# Mutating a minibinder against an ArsR family regulator

The starting design is an 88-residue minibinder that sits against helices, strands and loops of an ArsR family transcriptional regulator from a Nitrososphaeria archaeon.

Target: MLENELIDRVADVLGALGNRTRLRIIKLIAETDRPLHIKALSRALKVRYSAIYRHVATLRKAGIVTVHEVGRSRVVALRHQKELDDLLKIATQFTK

Starting design: SDEKLKELAKEFAKKILKKYSKEEVRKALRDFEKDNFPENPEEKEKEEKLMEIIFKGIENFLREKGFENVDDDLIDKFFEFFKEEILQ

Co-folded model of the target and the binder:
């Protein structure tokens, strides 16, 4: 049962997941099983850097990813990868 | 159309340049495109805040101009025209 005090925070998490590009970002990081530079995400997904930057910011704000500085650049990692994977697997049941 | 978005990007650029110097905006855009932020923490924070202002400003500006569906693709396309206007 979803508690009332968690509704807003859960809505933020699910809202951040509710985007095709953000799901592709998550999938790519998970499949690579290591933090990825924002530029690497941009190249791999063939999405403009500015769009990846904004999507990562949305994911970060929702607590789905962390962003780490490596040298003078930024890498993106999944925060709760196993739990996120389980959640997304369950979500696929609604597509059938 | 692309022509309409380019004209609007010129107008938006003029609004940004009333608040920030062209050199500030150009530097922030160049550092952003290279994913190569300044080592100085104060400069880093300033550029990050400026980029946040620019992206939120684009969204607000397009809504004010009557675009009903301001999605990421539209913001991204507008941002590219804005960059062309500033960096040329």
């Amino acid at each position: 049962m979803l508690e009332n005090e968690l509704i807003d925070r859960v809505a933020d998490v699910l809202g951040a997941l509710g985007n095709r590009t953000r799901l592709r970002i998550i999938k790519l990081i998970a499949e690579t099983d290591r933090p990825l530079h924002i530029k690497a995400l941009s190249r791999a997904l063939k999405v403009r850097y500015s769009a990846i930057y904004r999507h990562v910011a949305t994911l970060r704000k929702a607590g789905i990813v962390t962003v780490h500085e490596v040298g003078r650049s930024r890498v993106v990692a999944l925060r709760h990868q196993k739990e996120l994977d389980d959640l997304l697997k369950i979500a696929t049941q609604f597509t059938k | 159309s692309d022509e309409k978005l380019k004209e609007l990007a010129k107008e938006f650029a003029k609004k940004i340049l009333k608040k920030y110097s062209k050199e500030e905006v150009r530097k922030a855009l160049r550092d952003f495109e290279k994913d190569n932020f300044p080592e100085n923490p104060e400069e880093k924070e300033k550029e990050e805040k400026l980029m946040e202002i620019i992206f939120k400003g684009i969204e607000n500006f397009l809504r004010e101009k009557g675009f009903e569906n301001v999605d990421d693709d539209l913001i991204d396309k507008f941002f590219e025209f804005f960059k062309e206007e500033i960096l040329q």

Binder Phe32 (helix 2) and Phe55 (helix 3) rest against target Ser50 and Tyr53. The loop between those helices meets target Arg72, Ser73 and Arg74, while acidic residues on binder helix 4 pair with target Arg48 and Arg54. All mutations are in the binder.

Every structure and outcome here is computed, and none has been checked by experiment.

## Leu32 and Asp36

Q: What happens with leucine in place of Phe32 and aspartate in place of Asn36?

A: Computed binding holds steady, so the starting design remains the running best. Leucine keeps contact with target Tyr49 and Tyr53 but loses Ser50. Asp36 trades a hydrogen bond to target Arg72 for a salt bridge, plausibly an even exchange.

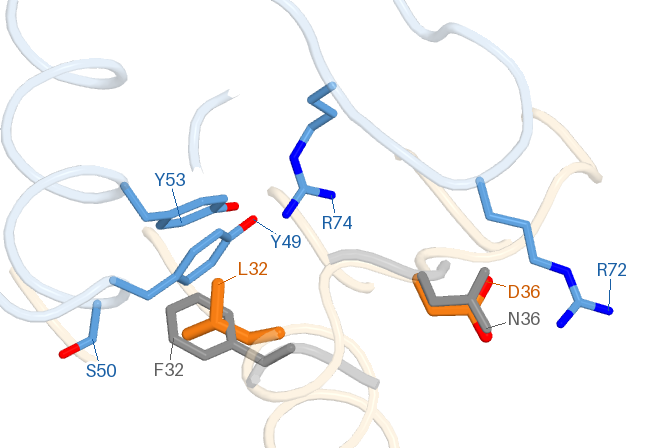
Leu32 and Asp36 near target Tyr49, Tyr53 and Arg72, with old side chains gray, new ones orange and target residues blue. Only one of the repeated predictions is pictured each time, with dashes for its possible hydrogen bonds; some don't hold up in repeat predictions, and the text doesn't count them.

## Gln32, Trp36 and Val55

Q: How does a mutant fare with glutamine in place of Phe32, tryptophan in place of Asn36 and valine in place of Phe55?

A: It ranks lower, with no reliable placement on the target. Removing both rings that cover target Ser50 and Tyr53 may be responsible, though Asn36's hydrogen bond is also at stake.

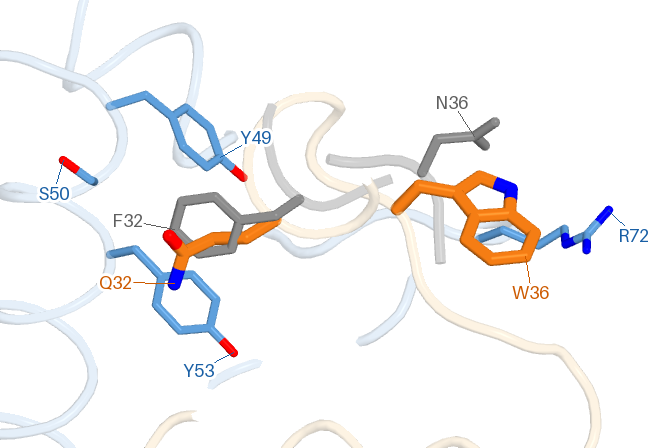
Gln32 and Trp36 with target Tyr49, Tyr53 and Arg72.

## Tyr34, Asp44 and Tyr48

Q: What about tyrosine in place of Lys34, aspartate in place of Lys44 and tyrosine in place of Glu48?

A: Computed binding goes down, and the pose is uncertain. Lys34 only grazes target Lys39, but on helix 3, Lys44 pairs with target Glu69 and Glu48 with target Arg74. Reversing the charge facing Glu69 could introduce repulsion.

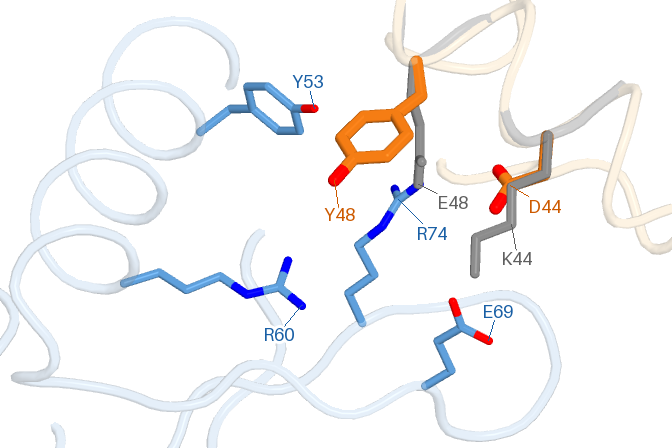
Asp44 and Tyr48, overlaid on the earlier pose, near target Glu69 and Arg74.

## Glu32, Asn39 and Glu76

Q: What follows from glutamate in place of Phe32, asparagine in place of Glu39 and glutamate in place of Asp76?

A: The mutant is predicted to bind more weakly, and no dependable complex emerges. A charge among the target's tyrosines is one suspect. Changes to Glu39's contact with target Arg72, or Asp76's salt bridges, could also contribute.

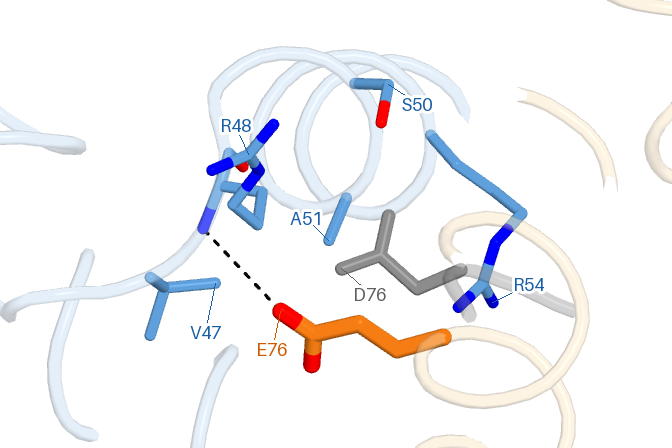
Glu76 with target Arg48, Ser50 and Arg54.

## Asp48

Q: Does aspartate in place of Glu48 matter?

A: It is predicted to be harmless. The shorter acid keeps both the salt bridge to target Arg74 and the unfavorable closeness to target Glu69.

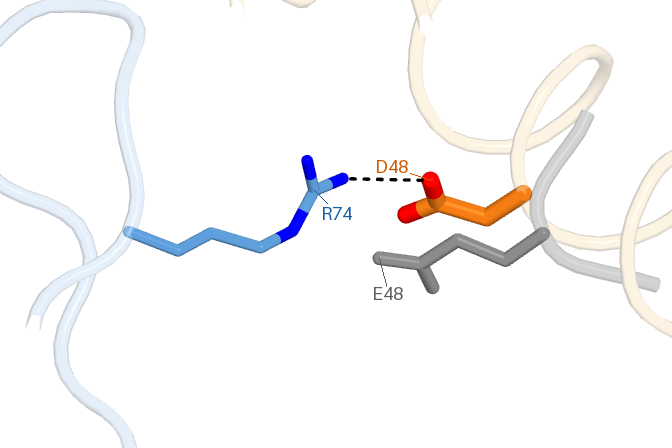
Asp48 beside target Arg74.

## Arg80

Q: What does arginine in place of Glu80 do?

A: The ranking hardly moves. On helix 4, a salt bridge to target Arg48 becomes a like-charge encounter, and binder Asp76 loses its bridge to target Arg54. The contacts do not explain this tolerance.

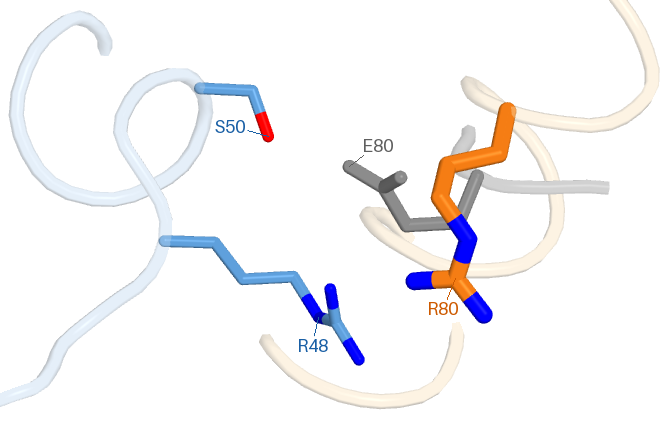
Arg80 near target Arg48 and Ser50.

## Gln37, Met76 and Leu79

Q: What comes of glutamine in place of Phe37, methionine in place of Asp76 and leucine in place of Phe79?

A: These are predicted to be harmful together, leaving the binder's position unresolved. The mutant gives up the loop's ring against target Arg72 and Arg74, an acid between target Arg48 and Arg54, and the ring at 79 on target Ser50. Their separate costs are unknown.

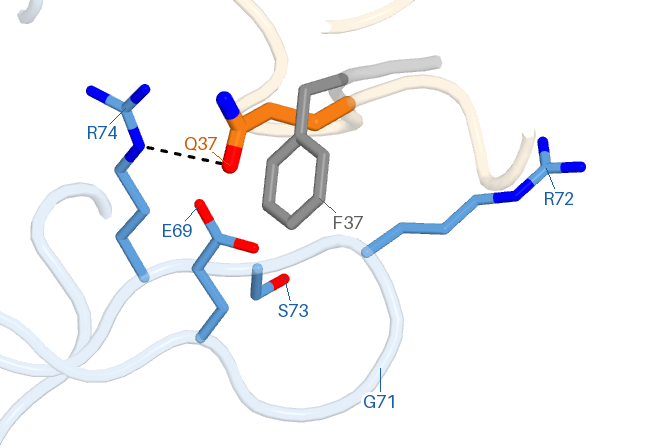
Gln37 with target Glu69, Arg72 and Arg74.

## Pro48

Q: How does proline in place of Glu48 compare?

A: Computed binding is essentially unchanged. Proline lies against target Arg74 without a salt bridge, and the repulsion from target Glu69 disappears. These effects may cancel.

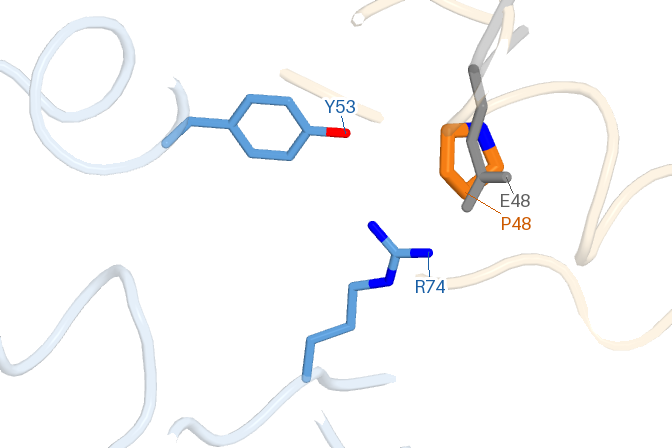
Pro48 near target Tyr53 and Arg74.

## Met32 and Ala72

Q: What results from methionine in place of Phe32 and alanine in place of Asp72?

A: This mutant ranks lower and cannot be placed with confidence. Alanine cannot keep Asp72's salt bridge to target Arg54, and flexible methionine may cover the target's tyrosines less well. Either could be responsible.

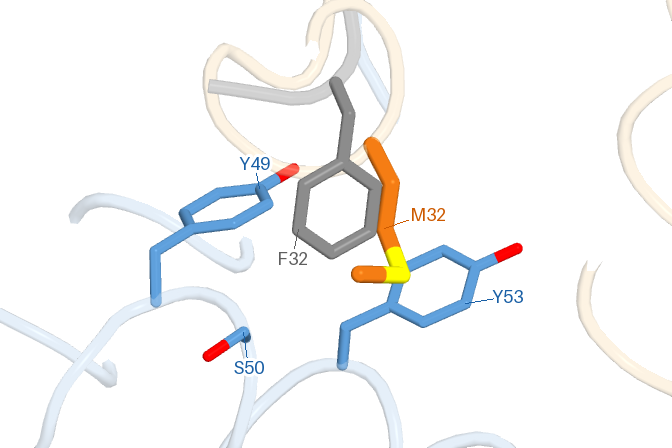
Met32 with target Tyr49, Ser50 and Tyr53.

## Tyr32, Lys55 and Glu76

Q: What happens with tyrosine in place of Phe32, lysine in place of Phe55 and glutamate in place of Asp76?

A: Weaker binding is predicted, without a trustworthy pose. Lysine brings positive charge to where Phe55 lies against target Tyr53 and Arg54, a plausible penalty that cannot be separated from the other mutations.

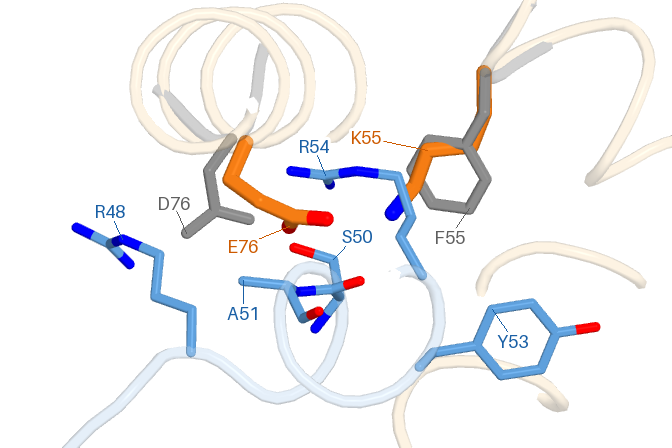
Lys55 and Glu76, overlaid on the earlier pose, near target Arg48, Tyr53 and Arg54.

## Asp32

Q: What does aspartate in place of Phe32 do alone?

A: Computed binding goes down, and the pose becomes unreliable. This isolates position 32: a short, charged side chain probably cannot replace the nonpolar surface that phenylalanine presents to target Tyr49, Ser50 and Tyr53.

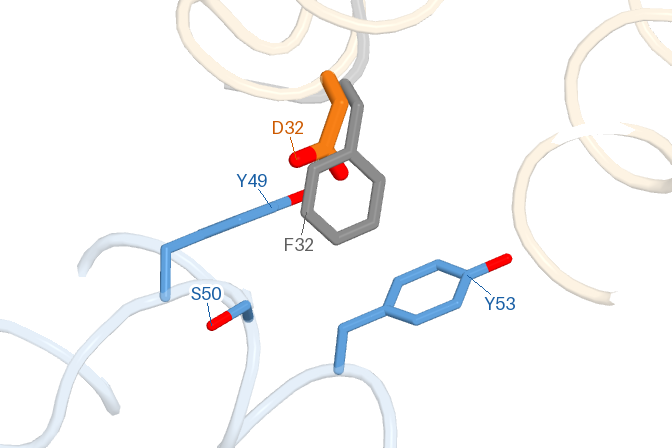
Asp32, overlaid on the earlier pose, with target Tyr49, Ser50 and Tyr53.

## Gln76

Q: What is the effect of glutamine in place of Asp76?

A: The mutant ranks about level with the running best, still the starting design. Salt bridges to target Arg48 and Arg54 vanish, but glutamine hydrogen-bonds to target Ser50, Arg54 and the Ala51 backbone. These bonds apparently substitute for charge.

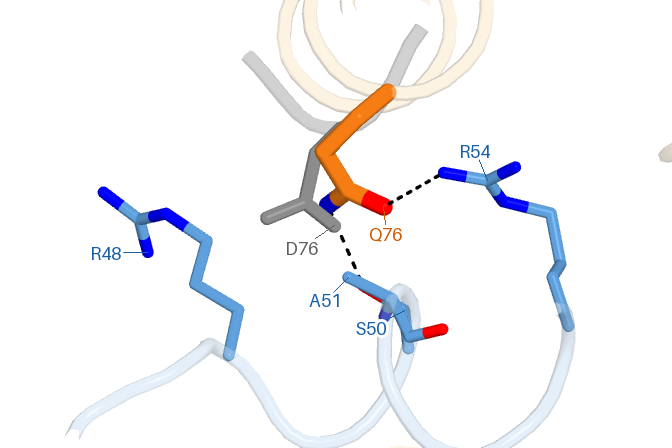
Gln76 among target Arg48, Ser50, Ala51 and Arg54.

## Asp80

Q: How does aspartate in place of Glu80 fare?

A: Computed binding goes up sharply, making this the running best. The shorter acid keeps the salt bridge to target Arg48 while losing its packing there. Elsewhere, binder Asp72 gains contact with target Ala51, and binder Phe37 loses its backbone pairing with target Arg72. These shifts do not explain so large a gain.

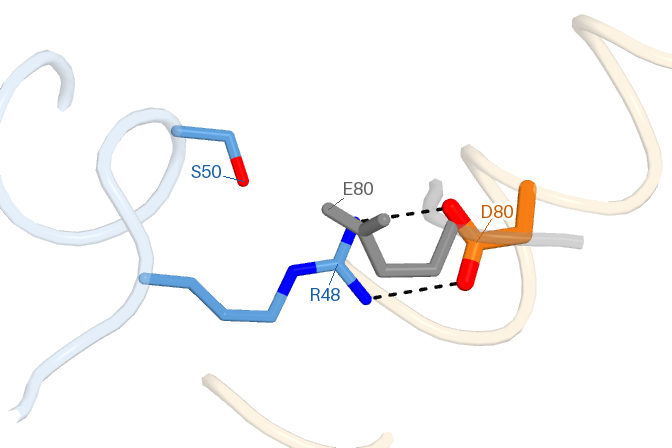
Asp80 near target Arg48 and Ser50.

## Ile39, Arg44 and Asp48

Q: With Asp80 retained, what follows from isoleucine in place of Glu39, arginine in place of Lys44 and aspartate in place of Glu48?

A: The mutant is predicted to bind more tightly and becomes the running best. Ile39 lies against target Arg72, giving up the salt bridge Glu39 makes in the preceding design. Arg44 preserves the bridge to target Glu69. Asp48 escapes Glu69's repulsion, pairs with target Arg74 and hydrogen-bonds to target Tyr53, while binder Phe37 regains its backbone pairing. Asp48 alone makes little difference in the starting design, so no single mutation earns the credit.

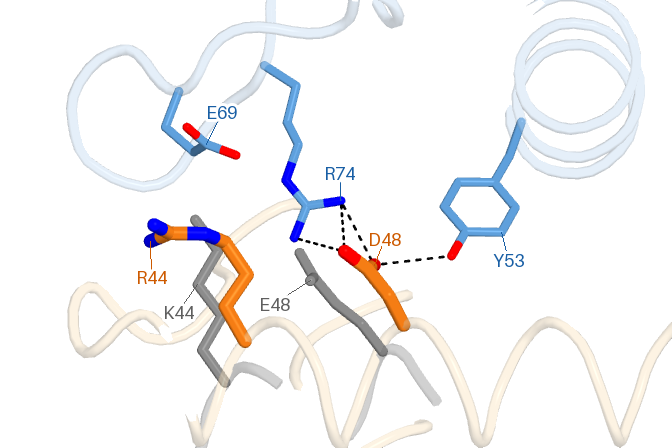
Arg44 and Asp48 with target Tyr53, Glu69 and Arg74.

## Trp37 and Phe51

Q: What about adding tryptophan in place of Phe37 and phenylalanine in place of Met51?

A: The pair is predicted to be helpful and joins the running best. Trp37 keeps the contacts with target Arg72 and Arg74, reaches target Tyr53 and hydrogen-bonds to target Tyr49, as an indole NH can and a phenyl ring cannot. On helix 3, Phe51 takes over methionine's contact with Tyr53. Fuller aromatic coverage may explain the gain.

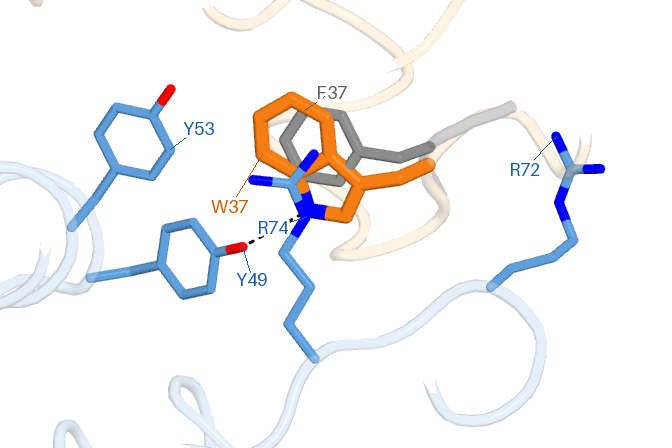
Trp37 among target Tyr49, Tyr53, Arg72 and Arg74.

## Tyr56, Glu76 and Ala79

Q: What comes of tyrosine in place of Lys56, glutamate in place of Asp76 and alanine in place of Phe79?

A: The mutant ranks far below the running best. Tyr56 removes a repulsion from target Lys61, and Glu76 bridges target Arg48 and Arg54. However, Ala79 loses hold of target Ser50, and binder Phe32 loses contact with target Tyr49, Ser50 and Tyr53. Lost packing seems to outweigh the better charge pairing.

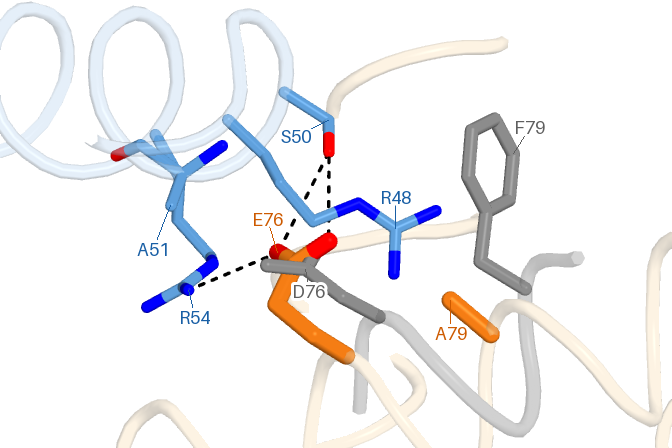
Glu76 and Ala79 near target Arg48, Ser50 and Arg54.

## Asn32 and Gly76

Q: What happens with asparagine in place of Phe32 and glycine in place of Asp76?

A: Much weaker binding is predicted, with no credible pose. Asparagine offers the target's tyrosines little nonpolar surface, while glycine removes the side chain that bonds to target Ser50 and Arg54 and may loosen helix 4.

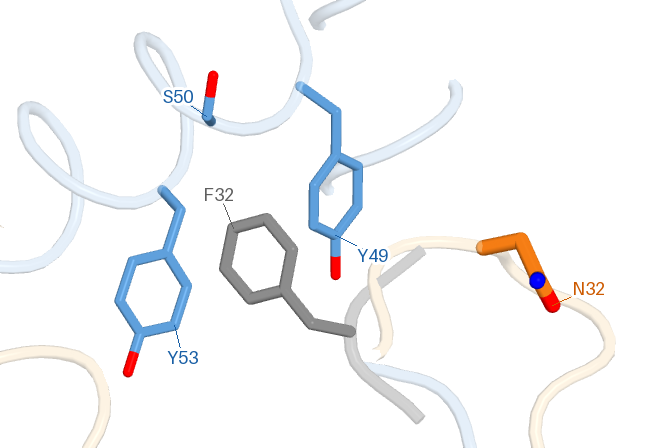
Asn32, overlaid on the earlier pose, with target Tyr49, Ser50 and Tyr53.

## What this target wants

The best design overall carries Trp37, Ile39, Arg44, Asp48, Phe51 and Asp80. It ranks far above the start, with a confidently predicted interface.

Final design: SDEKLKELAKEFAKKILKKYSKEEVRKALRDFEKDNWPINPEEREKEDKLFEIIFKGIENFLREKGFENVDDDLIDKFFDFFKEEILQ

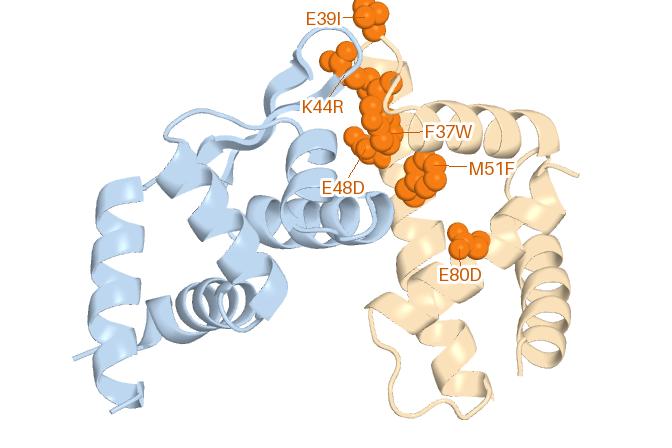
The final complex, with the target pale blue, the binder pale orange and mutated side chains as orange spheres.

The predictions favor aromatic cover for the target's Tyr49, Ser50 and Tyr53, supplied by binder Phe32, Trp37, Phe51, Phe55 and Phe79. Leucine appears tolerable at 32. The loop also holds target Arg72 through Asn36 and the backbone of Trp37.

Around this patch, they favor complementary charges: a positive residue at binder position 44 for target Glu69, and aspartates at 48, 72, 76 and 80 for target Arg74, Arg54 and Arg48. Aspartate at 80 gives the clearest isolated gain, although individual salt bridges at 48, 76 and 80 appear dispensable in the starting design.

The clearest thing to avoid is aspartate at 32. Other polar residues there, replacements for Phe55 or Phe79, an acid at 44, alanine at 72, and glutamate, methionine or glycine at 76 are also disfavored, but only on the evidence of combined mutations.